# Mutational analysis of a minibinder against a DUF6265 family protein

The target was a DUF6265 family protein from Flavobacteriaceae.

Target sequence: MKRYYGRNFLHSKIRAALTFSIVLLLFSCGNSFTRKSNEDHAVSFDWIMGSWIRTNDTSNNQTFETWKKKSSGEYTGFGYTLNSGDTIFQENLRIFNNDISWNLEVTGEDGAPALFPILDFSSEKFTAVNKENDFPKKIVYELRNSQLLATIADEETEIPFVFSKAATE

Starting binder sequence: KSVRAALFEVLPEEDAIEVGRMFKEAREAGEVESWIEVVEYGIEQLKKMLKDPAYSEEEKEQARKVIKPLRLRLKKYRAQL

Predicted starting complex, target first:
Amino acid sequence: MKRYYGRNFLHSKIRAALTFSIVLLLFSCGNSFTRKSNEDHAVSFDWIMGSWIRTNDTSNNQTFETWKKKSSGEYTGFGYTLNSGDTIFQENLRIFNNDISWNLEVTGEDGAPALFPILDFSSEKFTAVNKENDFPKKIVYELRNSQLLATIADEETEIPFVFSKAATE
Amino acid sequence: KSVRAALFEVLPEEDAIEVGRMFKEAREAGEVESWIEVVEYGIEQLKKMLKDPAYSEEEKEQARKVIKPLRLRLKKYRAQL
């Protein structure tokens, strides 16, 4: 009992069973720490890149969204809607890190940007929120079944944009 | 992804085309009065939709939900005068 608890011949305040478990955890952490790929897997929006064609447009509208990676900390996007070959709607999009958080920025035709801090993300999904915005207050992007789902919402309304990848991917 | 994108989801096609034309003109003018006119036009068309029996109750409910944030946007623009 004393030698077991006092395992300070190995100088740890942790019981042997927990020490055994800690070694396994440290091995996993060490592996993750020594590989840059782990940091890339933790924060990446590369899954959003490419040319996307909306499959759930209304009327004769055709909506598109394109995304490019500008740097490790910035992606730029462009969304637009055509009707009979004429552009009736467009917006500029950015995903960027400002040293506080990742953000989605939406700049419409009036030139006024709206910033949506990204509060939650995983390998192929993010949720961006701005409660001070008129609409939307929440924007969710998710890659699911090879489709890009962009959902804009507030407390009462949810509008889904379902995109399929253009052949360039 | 703005209240303007929501407007295109609920407007009839012919009204959406006119709003798109008005957006282009407002962007070129660069004046808040032009943006006020576009939002007022959009709200007016949605209100006409609410009175039209050709639209389902689901369609009318979506229009009501979009009118609310458009009024907020309109208030925001008017505050810039």

All structures and mutational effects described here came from calculation, and none was measured experimentally.

1. The K65N mutation, in helix 4 of the binder, was favored by the calculation over the starting design. Lys65 had rested against the target's Glu156 and Thr157 and hydrogen-bonded to the Glu156 backbone, whereas the shorter, neutral Asn65 kept only the packing against Glu156. The binder also lost the salt bridge from its Lys68 to target Glu156 and the packing of its Phe23 against target Glu109, although its Tyr77 settled against target Asp110. These contacts did not readily explain the predicted gain. K65N was carried forward.

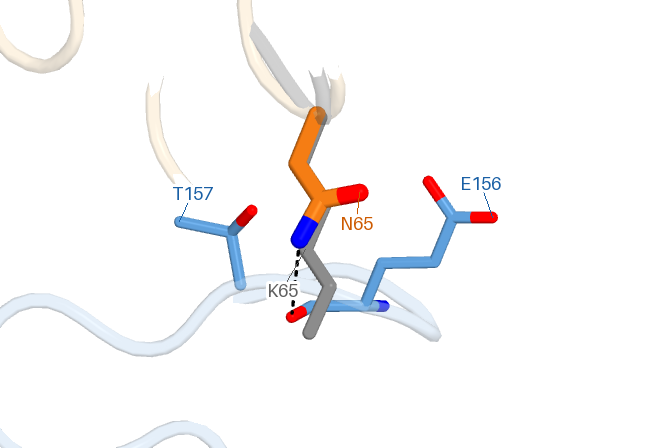
K65N near target Glu156 and Thr157, with the old binder laid onto the new pose and the old side chain in gray, the new one in orange and target residues in blue. Throughout, dashed lines are the polar contacts of just the one model drawn; the description keeps to bonds found in a majority of the models.

2. With F23M, in helix 2, predicted affinity was about the same as for the best design so far. Phe23 had only grazed the target's Glu109, and Met23 made similarly faint contact with target Ile88, Phe89 and Glu109. A position so lightly engaged could apparently hold either an aromatic ring or a flexible hydrophobic chain. Phe23 was retained.

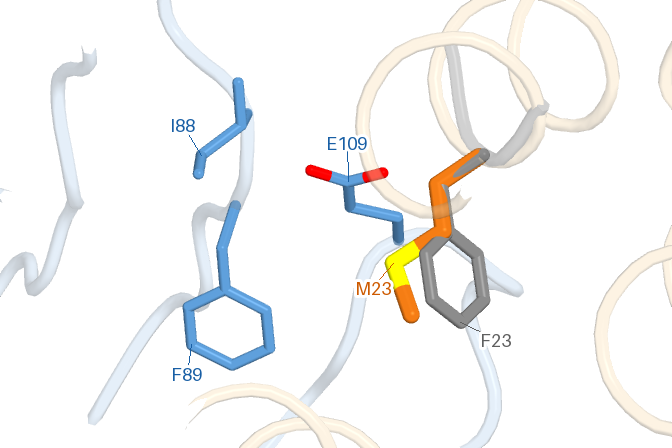
F23M beside target Ile88, Phe89 and Glu109.

3. Combining E13Q and G20A in helix 2 gave a large predicted loss. Glu13 had hydrogen-bonded to the target's Asn60 and Asn83, but Gln13 made neither bond and lay against target Ser59. Ala20 fitted more closely against target Ile88 than glycine had, and binder Arg27 gained a hydrogen bond to the backbone of target Thr87. Meanwhile, binder Phe8 and Ile17 lost their packing against target Phe89 and Asn83, respectively. The missing carboxylate, a strong hydrogen-bond acceptor, was a plausible cause, but neither mutation was tested alone. Both were dropped.

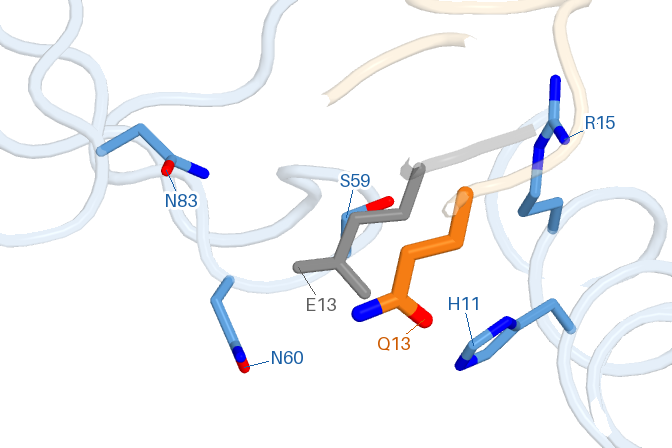
E13Q with nearby target residues, including Ser59, Asn60 and Asn83.

4. The E9M mutant, altered in helix 1, was expected to be a much weaker binder than the best design so far. Glu9 had formed a salt bridge with the target's Arg54 while lying against its Ile159. With methionine there, the binder could not be placed reliably on the target. Methionine could in principle supply nonpolar packing but has no charge, which suggested that the pairing with Arg54 was an important anchor. Glu9 stayed.

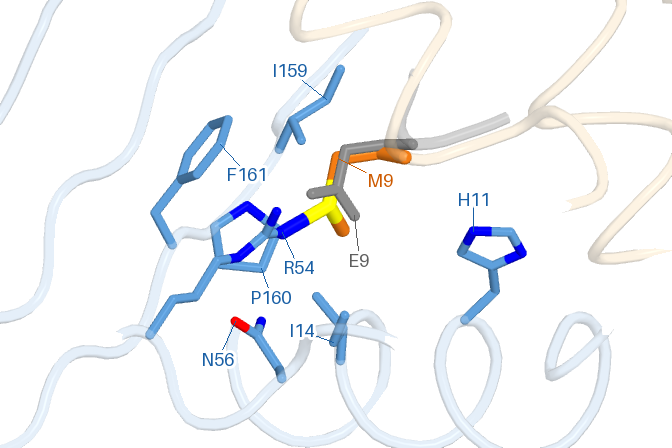
E9M among target residues including Arg54, Ile159 and Phe161.

5. Together, R27Y in helix 2 and R73Y in helix 4 were strongly disfavored by the calculation. Both arginines had faced acidic target loops, with Arg27 forming a salt bridge to Glu109 and Arg73 bridging Asp110 and Asp134. No dependable model of the mutant complex emerged, so the tyrosines' contacts were unknown. Removing positive charge opposite these carboxylates probably caused the predicted loss, though its division between the two positions was unclear. Both arginines were kept.

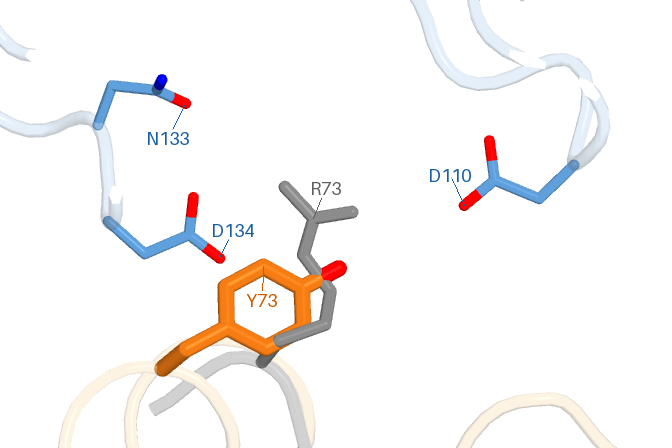
R73Y laid onto the earlier design's pose, beside target Asp110, Asn133 and Asp134.

6. L72F, in helix 4, was computed to be unfavorable. Leu72 had sat against the target's Asp134, but the larger Phe72 hardly reached that residue, and the binder shifted on the target. The rigid ring may have fitted poorly where the branched leucine had lain, illustrating that a bigger side chain need not make more contact. The mutation was not adopted.

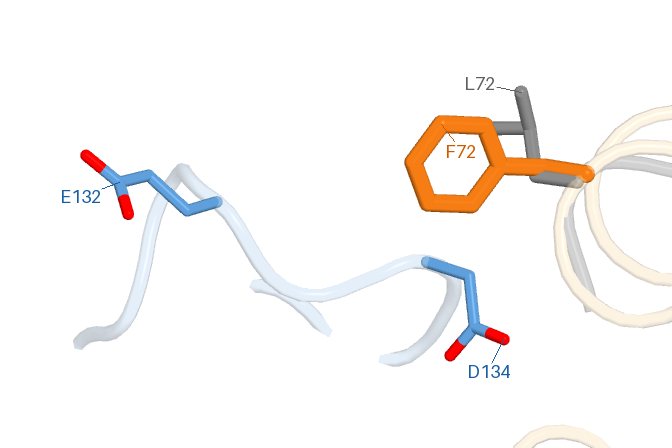
L72F next to target Glu132 and Asp134.

7. For the helix 2 pair E14L and A16L, predicted affinity was much lower. Neither Glu14 nor Ala16 had touched the target consistently, and the mutant had no well-defined bound arrangement, so the contacts offered no explanation. The leucines might have disturbed the binder's own helix packing or crowded the interface. The best design so far still carried K65N alone.

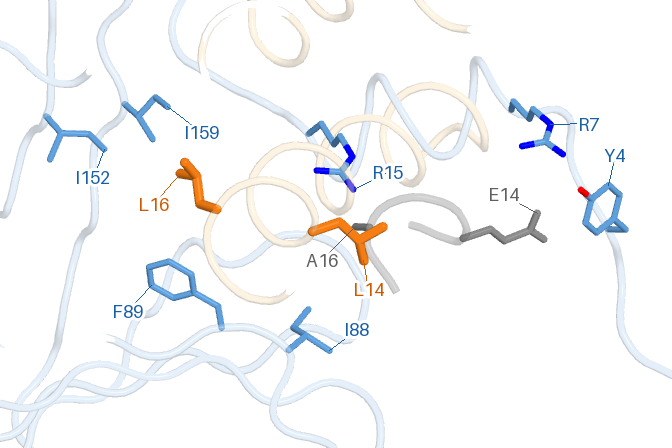
E14L and A16L superimposed on the earlier design's pose, with target residues including Ile88, Phe89, Ile152 and Ile159.

8. W35Y in helix 3, made with A54D in a binder loop, was computed to be roughly neutral. Like Trp35, Tyr35 lay against the target's Glu109 and Asp110, and it added a hydrogen bond to the Glu109 backbone. Position 54 had no lasting target contact before or after, while binder Lys68 regained its salt bridge with target Glu156. One aromatic ring seemed able to stand in for another, but the added polar contacts brought no net predicted gain. Neither mutation was carried forward.

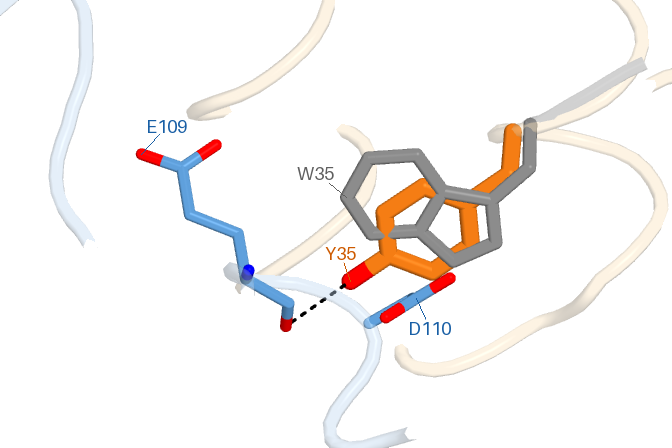
W35Y alongside target Glu109 and Asp110.

9. On its own, E13Y produced a large predicted loss. Tyr13 leaned on the target's Ser59 and Asn60 but lacked the hydrogen bonds that Glu13 had made to target Asn60 and Asn83. A new backbone hydrogen bond between binder Phe8 and target Thr58 did not compensate, nor did the salt bridge from binder Lys68 to target Glu156. Since glutamine had lost the same bonds in mutant 3, this polar site appeared to prefer the glutamate, which was retained.

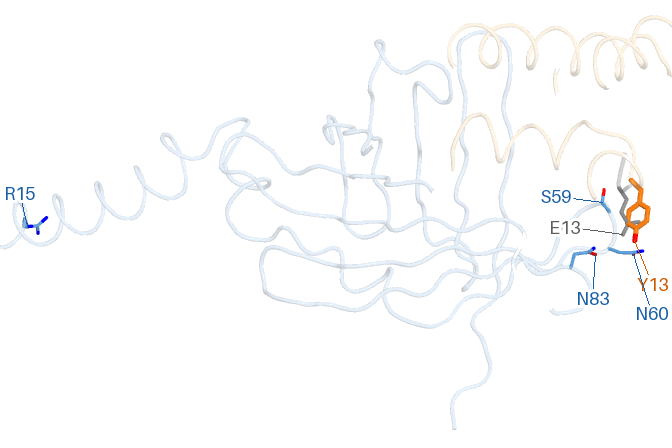
E13Y with target Arg15, Ser59, Asn60 and Asn83.

10. The mutant carrying V10P in helix 1 and K68I in helix 4 was heavily disfavored by the calculation. Val10 had made no persistent target contact, Lys68 had only brushed target Glu156, and the mutant's position on the target was too uncertain to interpret. Proline lacks the backbone amide hydrogen used in helical bonding and may have distorted the helix beside binder Glu9, although a contribution from K68I could not be excluded. Both were discarded.

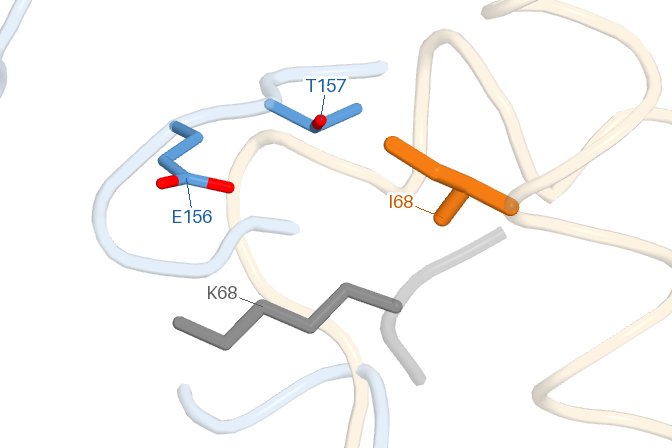
K68I placed on the earlier design's pose, near target Glu156 and Thr157.

11. R73H was computed to be highly unfavorable. Arg73 had paired with the target's Asp110 and Asp134, and with histidine in its place the calculation found no convincing complex. Histidine is shorter and mostly uncharged at neutral pH, so it probably could not link the two acidic loops. This agreed with mutant 5 and showed that replacing Arg73 alone could cause a large predicted loss. The arginine remained.

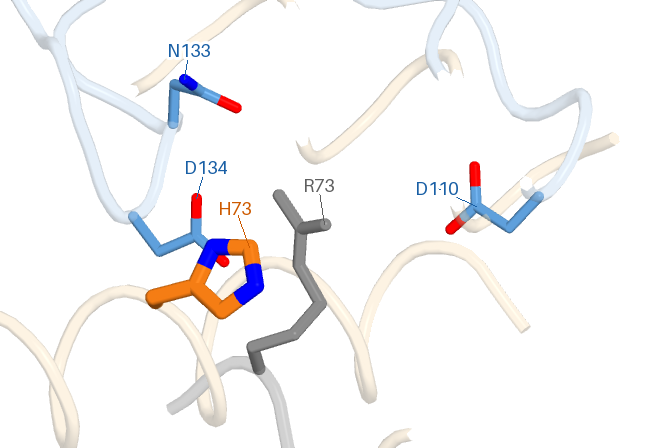
R73H overlaid on the earlier design's pose, with target Asp110, Asn133 and Asp134.

12. With W35K, the design was expected to be a far weaker binder. Trp35 had covered the target's Glu109 and Asp110, whereas Lys35 scarcely met Asp110. Binder Tyr77 also lost its packing against that aspartate, though binder Lys68 again paired with target Glu156. Lysine might seem a natural partner for an acidic loop, yet Lys35 formed no salt bridge. Given the tolerance of tyrosine in mutant 8, this position seemed to need a broad aromatic surface, and Trp35 was kept.

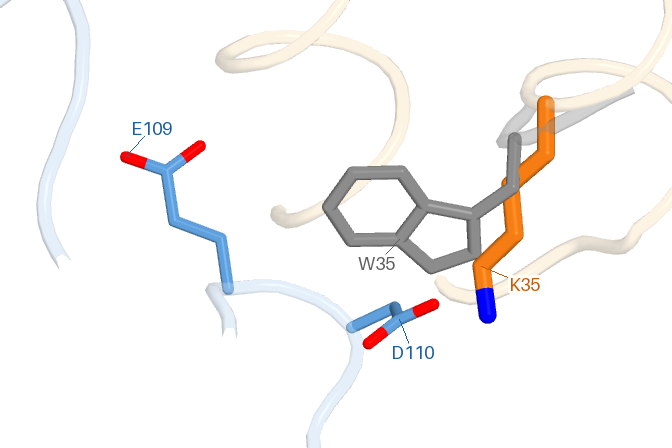
W35K beside target Glu109 and Asp110.

13. R4F, in helix 1, brought a predicted gain. Arg4 had formed a salt bridge with target Asp110 in the starting design, but in the best design so far it merely lay against target Phe89 and Gly108. Phe4 kept the Phe89 contact, binder Phe23 closed up against target Phe89 and Glu109, and binder Lys68 paired with target Glu156. An aromatic ring plausibly served better where the arginine's charge had no steady partner. R4F was carried forward with K65N.

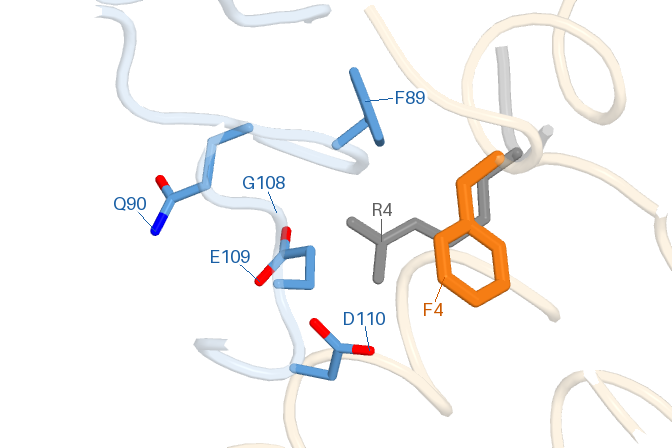
R4F with target Phe89, Gln90, Gly108, Glu109 and Asp110.

14. When F23E and N65D were added to that design, predicted affinity was far lower. Phe23 had nestled against the target's Phe89 and Glu109, and Asn65 had been in marginal contact with its Glu156 and Thr157. The mutant yielded no trustworthy bound structure. Each mutation put a negative charge near a target glutamate, and F23E also removed aromatic packing, so either could have been responsible. Neither was kept.

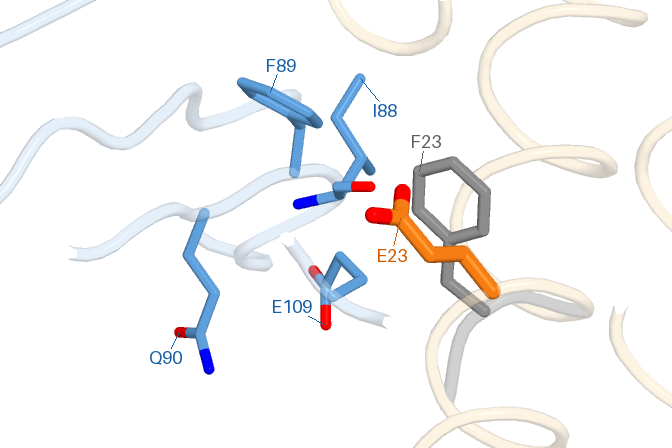
F23E laid onto the earlier design's pose, near target Ile88, Phe89, Gln90 and Glu109.

15. The combination of F8M in helix 1 and Q45R in helix 3 was computed to be favorable. Met8 lay against the target's Ile88 and Phe89, as Phe8 had, while neither Gln45 nor Arg45 engaged the target steadily. Binder Ser2 gained a backbone hydrogen bond to target Glu91, and binder Phe4 moved from target Phe89 to Glu109 and Asp110. Binder Phe23 also lost its packing against Phe89. The flexible methionine may have let helix 1 settle differently, but its effect was not separated from that of Q45R. Both were kept.

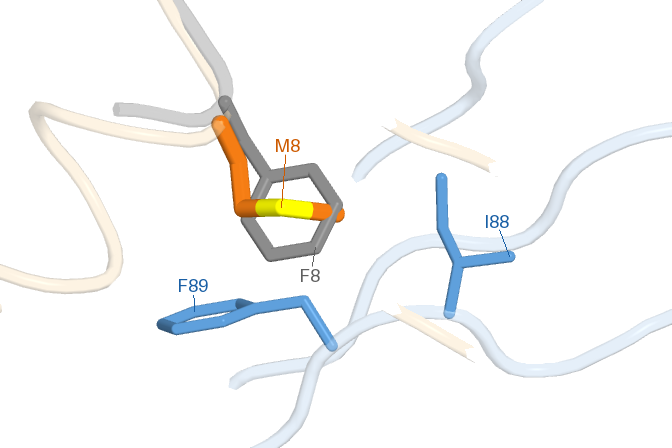
F8M next to target Ile88 and Phe89.

The best design overall carried R4F, F8M, Q45R and K65N. It was expected to be a much stronger binder than the starting design, and its interface was modelled with confidence.

Final binder sequence: KSVFAALMEVLPEEDAIEVGRMFKEAREAGEVESWIEVVEYGIERLKKMLKDPAYSEEEKEQARNVIKPLRLRLKKYRAQL

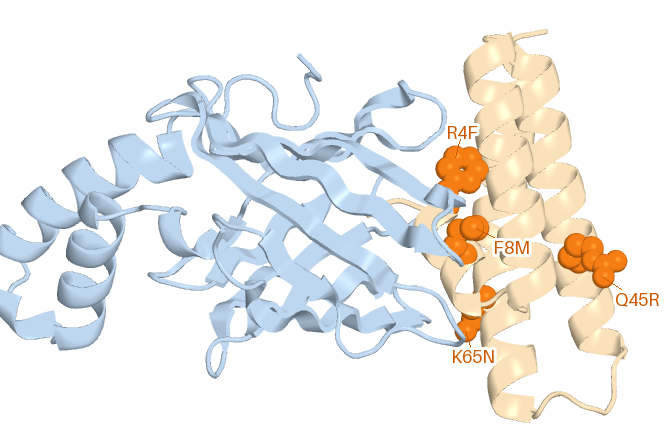
The whole final complex, with the target in pale blue, the binder in pale orange and the side chains that differ from the start as orange spheres.

Against this target, the predictions favored keeping three charged binder residues: Glu9 opposite target Arg54, Glu13 bonded to target Asn60 and Asn83, and Arg73 between target Asp110 and Asp134. Binder Lys1 also paired with target Glu65 and Glu91, and binder Val3 made a backbone hydrogen bond with target Phe135, though neither was mutated. Binder Arg27, a partner of target Glu109, was changed only alongside Arg73.

Around these anchors, the predictions favored well-fitted packing. This meant aromatic rings at binder positions 4 and 35 against the target's Glu109–Asp110 loop, a hydrophobic side chain at position 8 against target Ile88 and Phe89, and phenylalanine or methionine at position 23. Leucine was preferred to phenylalanine at position 72, and asparagine to lysine at position 65, where it ultimately hydrogen-bonded to target Thr157. The calculations argued against neutralizing the anchors or trading the ring at position 35 for lysine. Less certainly, since the evidence came from double mutants, they also disfavored proline in helix 1, leucines at positions 14 and 16, and new acidic residues facing the target's glutamates.